Changing a minibinder against UDP-N-acetylglucosamine kinase

The starting design is a 63-residue, three-helix minibinder that sits against a bacterial UDP-N-acetylglucosamine kinase, mainly through helices 2 and 3.

Target: MKKYILVAGVNGAGKSTLYQSLQSLHDIPRVNTDEILREFGDWRNMIDVMTAGKMAVRKIARYFDEGITFNQETTLCGKSILSNIAKAKKRGYFIELHYIGVENADIAKERVARRIKQGGHGIAEQDIERRFAETFDNLKKVLPESNLTVFYDNTIEFRRFAIYKNGNPVRVSHNVPKWYEKFVADME

Starting design: MSYAEELRELIREAARRRKAYDGKTEEELIKLFEDFLREFIDLENPTPDDIDDVRQIFEIFFR

Folding the sequences together gives this model.
Amino acid sequence: MKKYILVAGVNGAGKSTLYQSLQSLHDIPRVNTDEILREFGDWRNMIDVMTAGKMAVRKIARYFDEGITFNQETTLCGKSILSNIAKAKKRGYFIELHYIGVENADIAKERVARRIKQGGHGIAEQDIERRFAETFDNLKKVLPESNLTVFYDNTIEFRRFAIYKNGNPVRVSHNVPKWYEKFVADME
Amino acid sequence: MSYAEELRELIREAARRRKAYDGKTEEELIKLFEDFLREFIDLENPTPDDIDDVRQIFEIFFR
């Protein structure tokens, strides 16, 4: 069974922590633009960033054409991720979503700022706020299209708290984050 | 709207969003993006797949 596996969350939510916790993903191809960029360029260079994006797009297209199981890091923002999920479903892929959130954009901003101090790549704070608002709109659209969705919170410490199948909750902790109650639990 | 018009609109939107960060004019950014894309896309006759690819490249760029 071929799988399109998404490691999703806004910048600063903890996608790297989530990826590291999902040991089974480490034996399959990964599409991560920062990883691609690191091989040849610098995030401060506009052309390098766009080149890494072009390389990511080509990898995704090749994996879909070849029917390869792979994982992709995404903010779950924008139109392209919705288009890629639709393409994957049309090609018979099982859609597996791992979504990590934090309670508010200020937490995400603080963690991005710390990453910059440690030599990591940065993103403007207003882009973090925009992405924080946009990710939930797309989550509403993606959840019913996803065969398996697992929800994680990284507000205080990393934890899994819910499992959905085909848009329906099958296991939910009695201690869920407020962002889940507000944006996910009420969608149904 | 033709695919060529849709592509031009994507480029203009990207240039407008980036203008605040680089000290370049919108026109300078449009030319830079066009030069980048021309290496692998026929800007006069883009395909629907080209439009999807460009949108994704710009979404990655503005991540």
């Amino acid at each position: 069974m071929k799988k399109y596996i998404l490691v999703a969350g806004v910048n600063g939510a903890g996608k790297s922590t989530l990826y590291q916790s999902l040991q089974s993903l480490h034996d399959i191809p990964r599409v991560n633009t920062d990883e691609i960029l690191r091989e040849f360029g610098d995030w401060r260079n506009m052309i390098d960033v766009m080149t890494a994006g072009k390389m990511a797009v080509r990898k995704i297209a090749r994996y879909f054409d070849e029917g390869i199981t792979f994982n992709q890091e995404t903010t779950l923002c924008g139109k392209s991720i919705l288009s890629n999920i639709a393409k994957a479903k049309k090609r018979g892929y099982f859609i597996e979503l791992h979504y990590i959130g934090v309670e508010n954009a200020d937490i995400a901003k603080e963690r991005v700022a710390r990453r910059i101090k440690q030599g990591g790549h940065g993103i403007a704070e207003q882009d973090i706020e925009r992405r924080f608002a946009e990710t939930f709109d797309n989550l509403k659209k993606v959840l019913p299209e996803s065969n398996l969705t697992v929800f994680y919170d990284n507000t205080i410490e990393f934890r899994r708290f819910a499992i959905y199948k085909n848009g329906n909750p099958v296991r939910v902790s009695h201690n869920v984050p407020k962002w889940y109650e507000k944006f996910v639990a009420d969608m149904e | 709207m033709s695919y060529a018009e849709e592509l031009r609109e994507l480029i203009r939107e990207a240039a407008r969003r980036r203008k605040a960060y680089d000290g370049k004019t919108e026109e300078e950014l449009i030319k830079l993006f066009e030069d980048f894309l021309r290496e692998f896309i026929d800007l006069e006759n883009p395909t629907p797949d080209d439009i999807d690819d460009v949108r994704q490249i710009f979404e990655i760029f503005f991540r």

Binder helix 2 covers the target's hydrophobic Met46, Ile47 and Met50. Helix 3 shares that patch and reaches the target's polar Ser80, Asn84 and Lys87, while helix 1 lies near its Ala124. All structures and binding outcomes here are computed, not measured. Below, changed residues are the binder's, and the residues they contact are the target's.

1. Q: Leucine 29 goes to phenylalanine, glutamate 59 to aspartate and arginine 63 to alanine. Leu29 touches Met46, Glu59 hydrogen-bonds to Lys79 and Ser80, and Arg63 pairs with Asp34. True or false: binding hardly changes?
A: False; predicted binding deteriorates. Phe29 and Asp59 preserve their contacts, but Ala63 gives up the salt bridge. Other replacements lose it too, so the cause is uncertain.

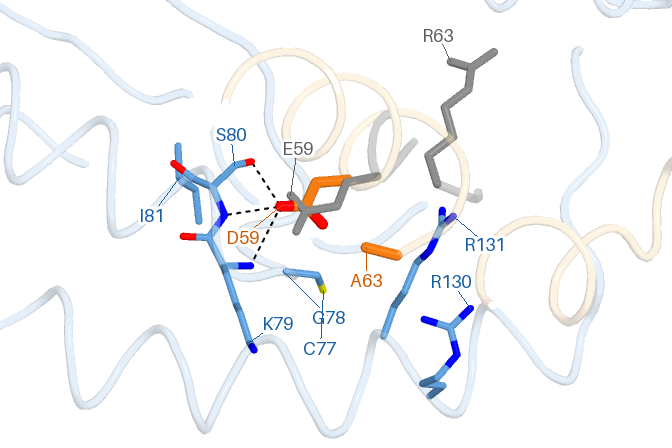
Glutamate 59 to aspartate and arginine 63 to alanine near target Ser80 and Arg131, with old side chains gray, new ones orange and target residues blue. In every panel, a dashed line is a polar contact in that particular model; some don't hold up in repeat predictions, and the text doesn't count them.

2. Q: What's the likely effect of phenylalanine 36 to isoleucine, arginine 55 to histidine and phenylalanine 62 to proline? Phe36 covers Met50, Thr51 and Lys54, Arg55 touches Lys79, and Phe62's backbone hydrogen-bonds to Arg131.
A: Likely a large loss in predicted binding. Ile36 reaches only Ile47 and Met50, while His55 and Pro62 merely graze the target. Proline may also distort helix 3.

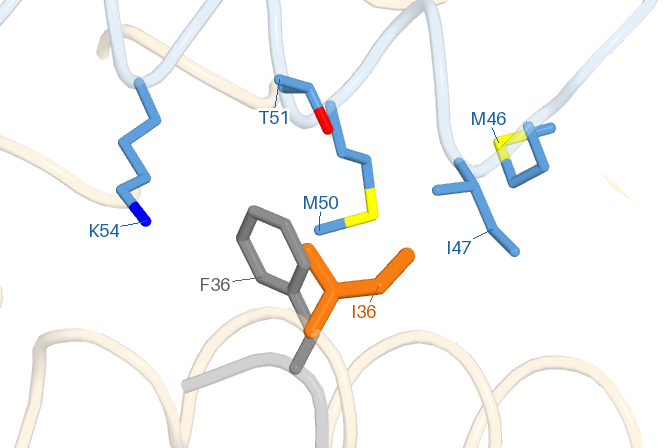
Phenylalanine 36 to isoleucine, near target Ile47 and Met50.

3. Q: Leu29 touches Met46, Asp53 touches Val57, and Ile60 meets Thr33 and Gly53. Would a variant taking leucine 29 to isoleucine, aspartate 53 to histidine and isoleucine 60 to asparagine beat the incumbent, the best design so far?
A: Probably not; it is predicted to fall far short. Ile29 and His53 keep their partners, while Asn60 makes little contact. Asparagine's poor fit to helices may contribute.

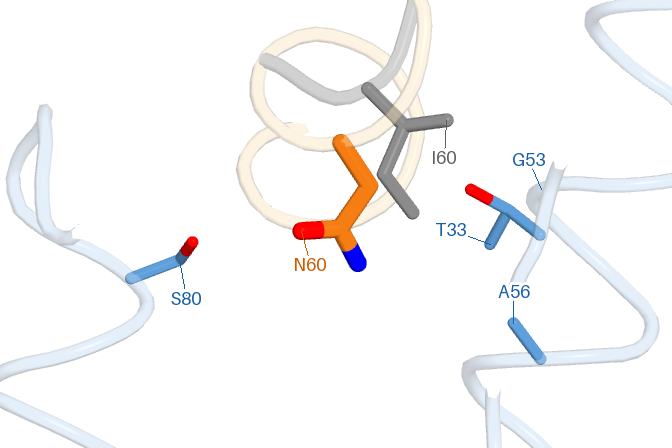
Isoleucine 60 to asparagine, near target Thr33 and Gly53.

4. Q: Phe40 rests on Lys54, Phe58 grazes Met50, and Ile60 meets Thr33. What binding consequence is expected from phenylalanine 40 to threonine, phenylalanine 58 to alanine and isoleucine 60 to glutamate?
A: None. Thr40 hydrogen-bonds to Lys54, while Ala58 and Glu60 lack lasting contacts. The lost packing may be dispensable, or offset by new hydrogen bonds from binder Arg18.

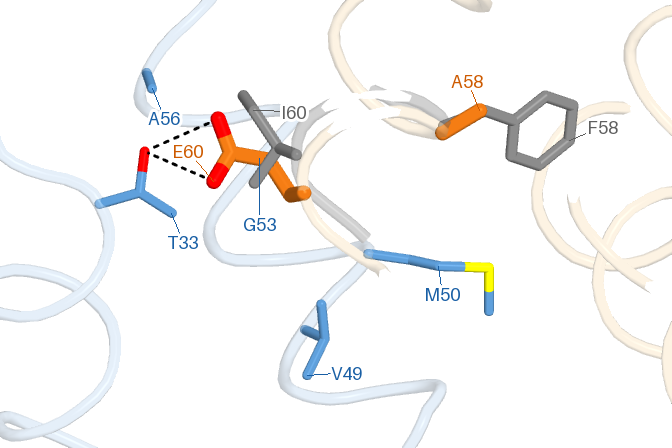
Isoleucine 60 to glutamate and phenylalanine 58 to alanine, near target Thr33 and Met50.

5. Q: Asp22 grazes Met46, Leu29 rests on it, and Gln56 meets Val57, Ser80 and Asn84. Is stronger binding predicted with aspartate 22 to threonine, leucine 29 to glutamate and glutamine 56 to asparagine?
A: No, it appears much weaker. Thr22 and Glu29 leave Met46, while Asn56 keeps the same partners. A charge at 29 probably suits this hydrophobic patch poorly.

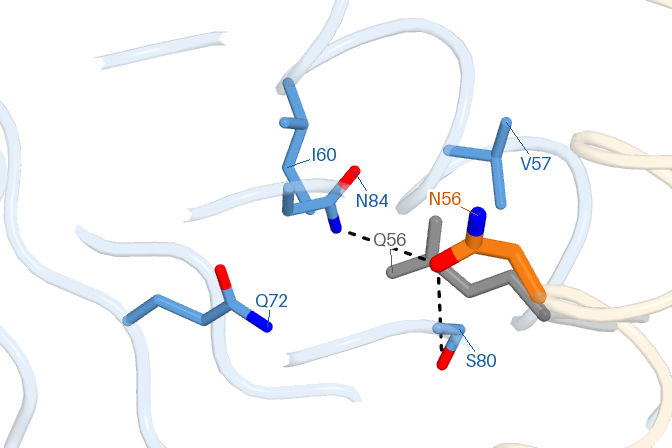
Glutamine 56 to asparagine, near target Val57 and Asn84.

6. Q: Asp52 pairs with Lys87, Gln56 hydrogen-bonds to Asn84, and Phe58 skims Met50. Is binding better after aspartate 52 to methionine, glutamine 56 to glutamate and phenylalanine 58 to tyrosine?
A: No, it is modelled as far worse. Met52 trades the salt bridge for contact with Ser80 and Ser83, and Tyr58 disengages. Glu56 retains Asn84, but its charge beside Val57 may be costly.

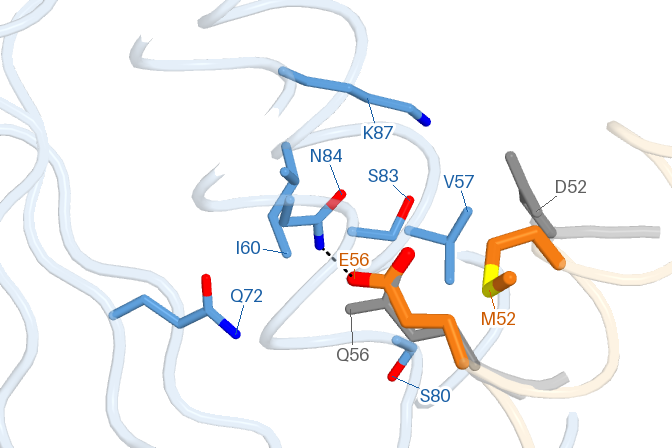
Glutamine 56 to glutamate and aspartate 52 to methionine, near target Val57 and Lys87.

7. Q: Arginines 17 and 18 go to lysine, and glutamate 59 to threonine. Arg17 lies near Arg130, Arg18 grazes Met46, and Glu59 hydrogen-bonds to the backbone of Lys79 and Ser80. True or false: binding changes very little?
A: False; predicted binding deteriorates sharply. Lys17 still faces a like charge, and Lys18 settles on Met46. Thr59 loses the hydrogen bonds, suggesting that this site prefers a carboxylate.

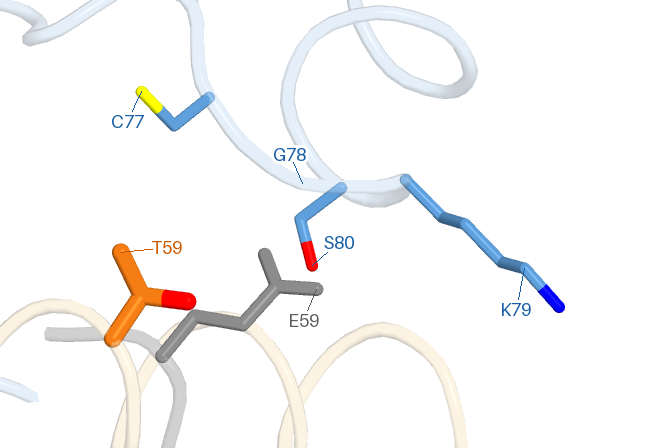
Glutamate 59 to threonine, near target Lys79 and Ser80.

8. Q: Phe33 and Phe61 cover Met46 and Met50, and Phe40 touches Lys54. What's the likely effect of phenylalanines 33 and 40 to leucine and phenylalanine 61 to methionine?
A: Likely a large loss in computed binding. All three keep their partners, so the contacts don't explain it. Broad, rigid rings may fill the interface or support the fold better.

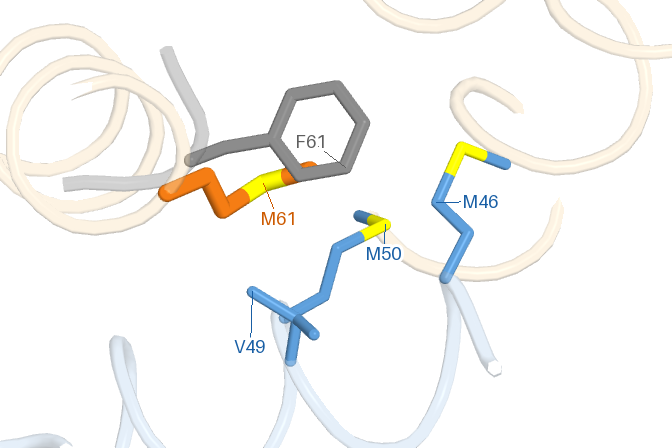
Phenylalanine 61 to methionine, near target Met46, Val49 and Met50.

9. Q: Glu59 holds Ser80, Ile60 meets Thr33, and Phe61 covers Met46, Val49 and Met50. Would glutamate 59 to histidine, isoleucine 60 to tyrosine and phenylalanine 61 to glycine beat the incumbent?
A: Probably not; predicted binding falls short. His59 hydrogen-bonds to Thr75 and Tyr60 to Asp34, apparently too little to replace the carboxylate's bonds and the ring's packing.

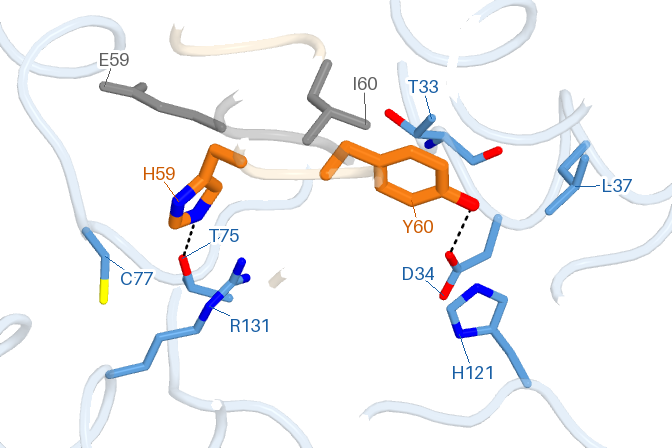
Isoleucine 60 to tyrosine and glutamate 59 to histidine, near target Asp34 and Thr75.

10. Q: Ala20 has no lasting contact, Phe36 covers Met50, and Arg63 pairs with Asp34. What word describes binding after alanine 20 to leucine, phenylalanine 36 to tyrosine and arginine 63 to glutamine?
A: Decline, predicted to be steep. Leu20 meets Ala124 and Gln126, Tyr36 hydrogen-bonds to Thr51, and Gln63 reaches Asn11 and Thr75. Binder Leu29, Asp52 and Asp53 lose contacts, perhaps because bulkier Leu20 shifts the binder.

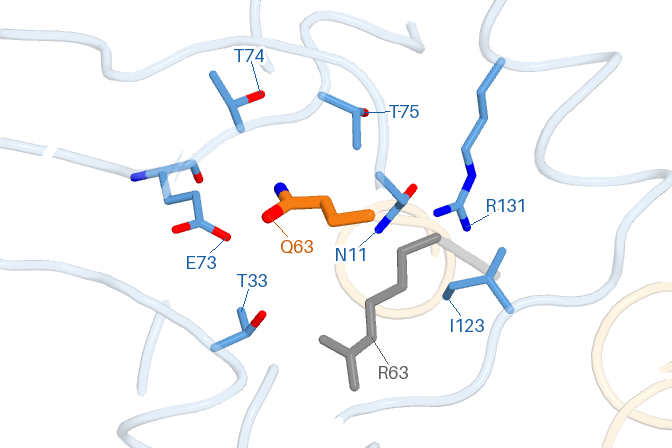
Arginine 63 to glutamine, near target Asn11 and Thr75.

11. Q: Phe40 touches Lys54, Gln56 lies against Val57, and Phe58 skims Met50. Is stronger binding predicted with phenylalanine 40 to leucine, glutamine 56 to arginine and phenylalanine 58 to tyrosine?
A: No, it appears much weaker. Leu40 keeps Lys54, Tyr58 disengages, and Arg56 adds a hydrogen bond to Ser83. Binder Asp52 loses its salt bridge, possibly disturbed by the new positive charge.

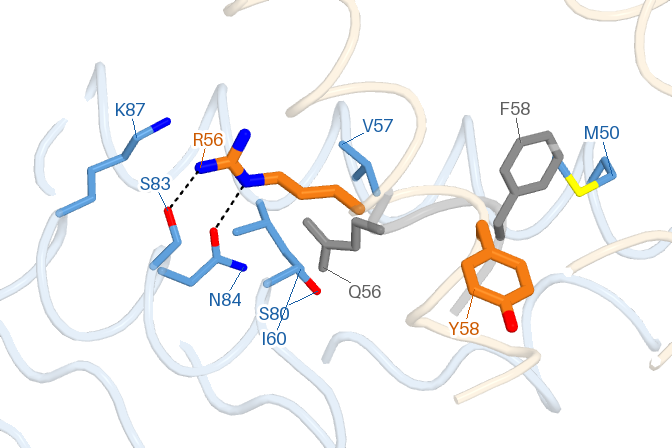
Glutamine 56 to arginine and phenylalanine 58 to tyrosine, near target Ser83 and Met50.

12. Q: Phe40 touches Lys54, Arg55 touches Lys79, and Ile60 meets Thr33. Is binding better after phenylalanine 40 to methionine, arginine 55 to leucine and isoleucine 60 to threonine?
A: No, it is modelled as worse. Met40 and Leu55 keep their lysine partners, and Thr60 only brushes the target. The contacts offer no clear cause.

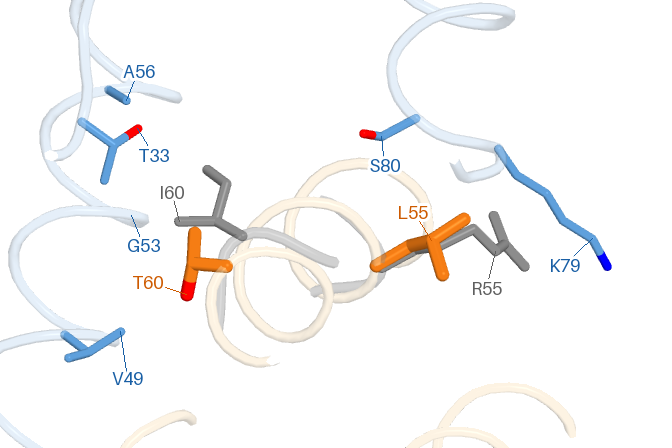
Isoleucine 60 to threonine and arginine 55 to leucine, near target Thr33 and Lys79.

13. Q: Tyrosine 21 goes to methionine, isoleucine 60 to serine and arginine 63 to glutamine. Tyr21 contacts Ala124 and Gln126, Ile60 meets Thr33, and Arg63 pairs with Asp34. True or false: binding hardly changes?
A: False; predicted binding improves, and all three changes carry forward. Met21 and Ser60 make little contact, but Gln63 hydrogen-bonds to Thr75 and, through its backbone, Asn11. New salt bridges, from binder Arg17 to Asp127 and binder Asp49 to Lys87, may help.

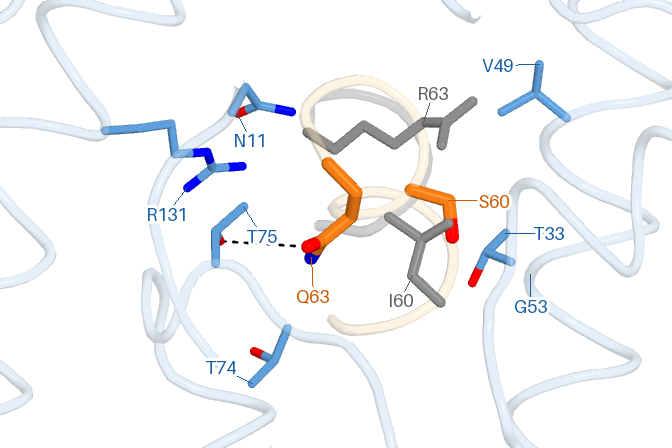
Arginine 63 to glutamine and isoleucine 60 to serine, near target Thr75 and Thr33.

14. Q: Phe36 covers Met50, Asp52 pairs with Lys87, and Gln56 hydrogen-bonds to Asn84. What's the likely effect of phenylalanine 36 to tyrosine, aspartate 52 to tyrosine and glutamine 56 to phenylalanine?
A: Likely no real change in predicted binding. Tyr36 hydrogen-bonds to Thr51, Tyr52 touches Ser83, and Phe56 nestles against target Ala56, Val57 and Ile60. Losing both salt bridges to Lys87 may cancel any gain.

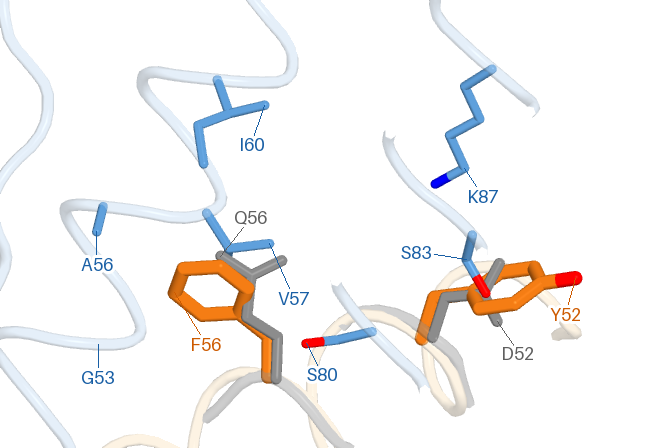
Glutamine 56 to phenylalanine and aspartate 52 to tyrosine, near target Val57 and Lys87.

15. Q: Arg17 pairs with Asp127, Phe36 covers Met50, Thr51 and Lys54, and Gln56 hydrogen-bonds to Asn84. Would arginine 17 to lysine, phenylalanine 36 to leucine and glutamine 56 to tyrosine beat the incumbent?
A: Probably not; it is expected to fall far short. Tyr56 lies against Val57 and hydrogen-bonds to Thr33, but Lys17 loses the salt bridge and Leu36 retains only Met50. Those losses plausibly dominate.

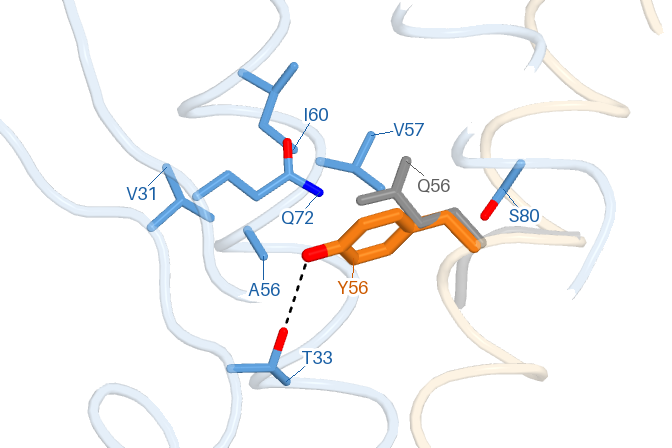
Glutamine 56 to tyrosine, near target Thr33 and Val57.

16. Q: Asp22 touches Met46, Phe33 covers Met46 and Met50, and Phe40 rests on Lys54. What word describes binding after aspartate 22 to asparagine and phenylalanines 33 and 40 to isoleucine?
A: Decline, by prediction. Asn22 leaves Met46 and grazes Arg44. Both isoleucines keep their partners, though they may fill the space less well than rings.

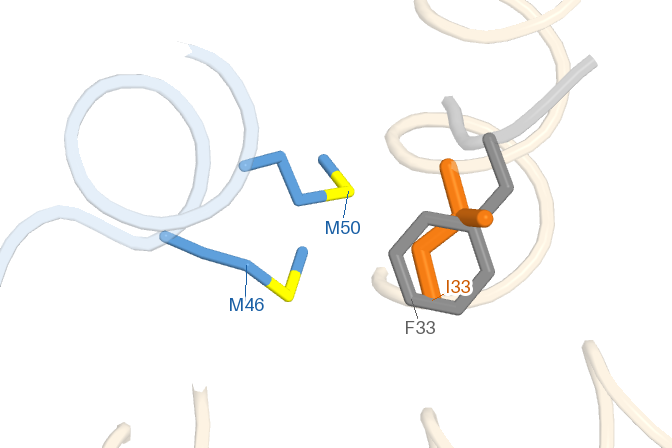
Phenylalanine 33 to isoleucine, near target Met46 and Met50.

17. Q: Asp22 touches Met46, Phe36 covers Met50, and Gln56 hydrogen-bonds to Asn84. Is stronger binding predicted with aspartate 22 to serine, phenylalanine 36 to tyrosine and glutamine 56 to phenylalanine?
A: Yes, it appears stronger, and all three changes are kept. Ser22 stays on Met46, Tyr36 hydrogen-bonds to Thr51, and Phe56 fits against target Gly53, Ala56, Val57 and Ile60. Step 14 has the same rings, so the difference lies in keeping binder Asp52, adding Ser22, or both.

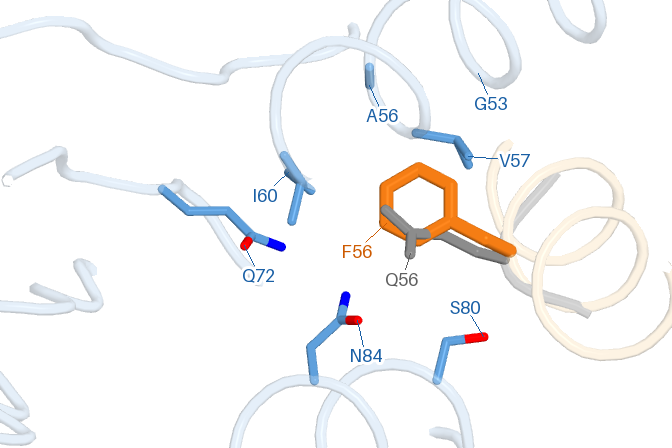
Glutamine 56 to phenylalanine, near target Ala56, Val57 and Ile60.

The best design overall combines steps 13 and 17: MSYAEELRELIREAARRRKAMSGKTEEELIKLFEDYLREFIDLENPTPDDIDDVRFIFESFFQ

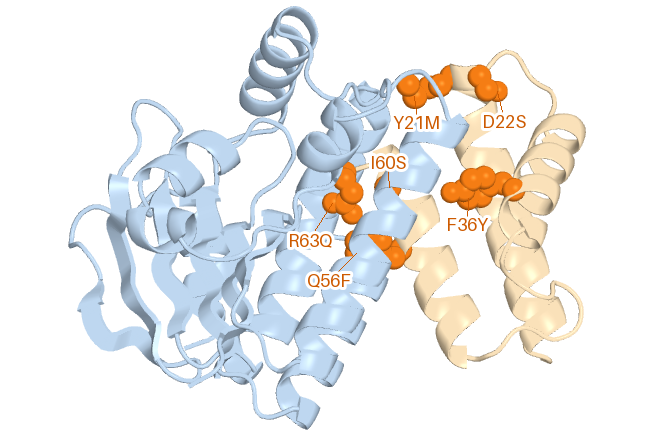
The final complex, target pale blue and binder pale orange, with side chains that differ from the start as orange spheres.

The predictions favor a binder that covers the target's Met46 and Met50 with rings: phenylalanine at 33 and 61, and an aromatic at 36, where tyrosine adds hydrogen bonds to Thr51. Phenylalanine at 56 suits the hydrophobic surface around target Val57. At the edges, they favor binder Glu59 against the backbone of Lys79 and Ser80, Asp52 opposite Lys87, and Arg17 opposite Asp127. Binder position 60 can be small and polar, and 63 need not be charged.

Designs fare worse in prediction when they carry a charge at binder position 29 or 56, a non-aromatic residue at 33, 36 or 61, leucine at 20 or proline at 62. Because every step combines changes, these preferences remain inferences.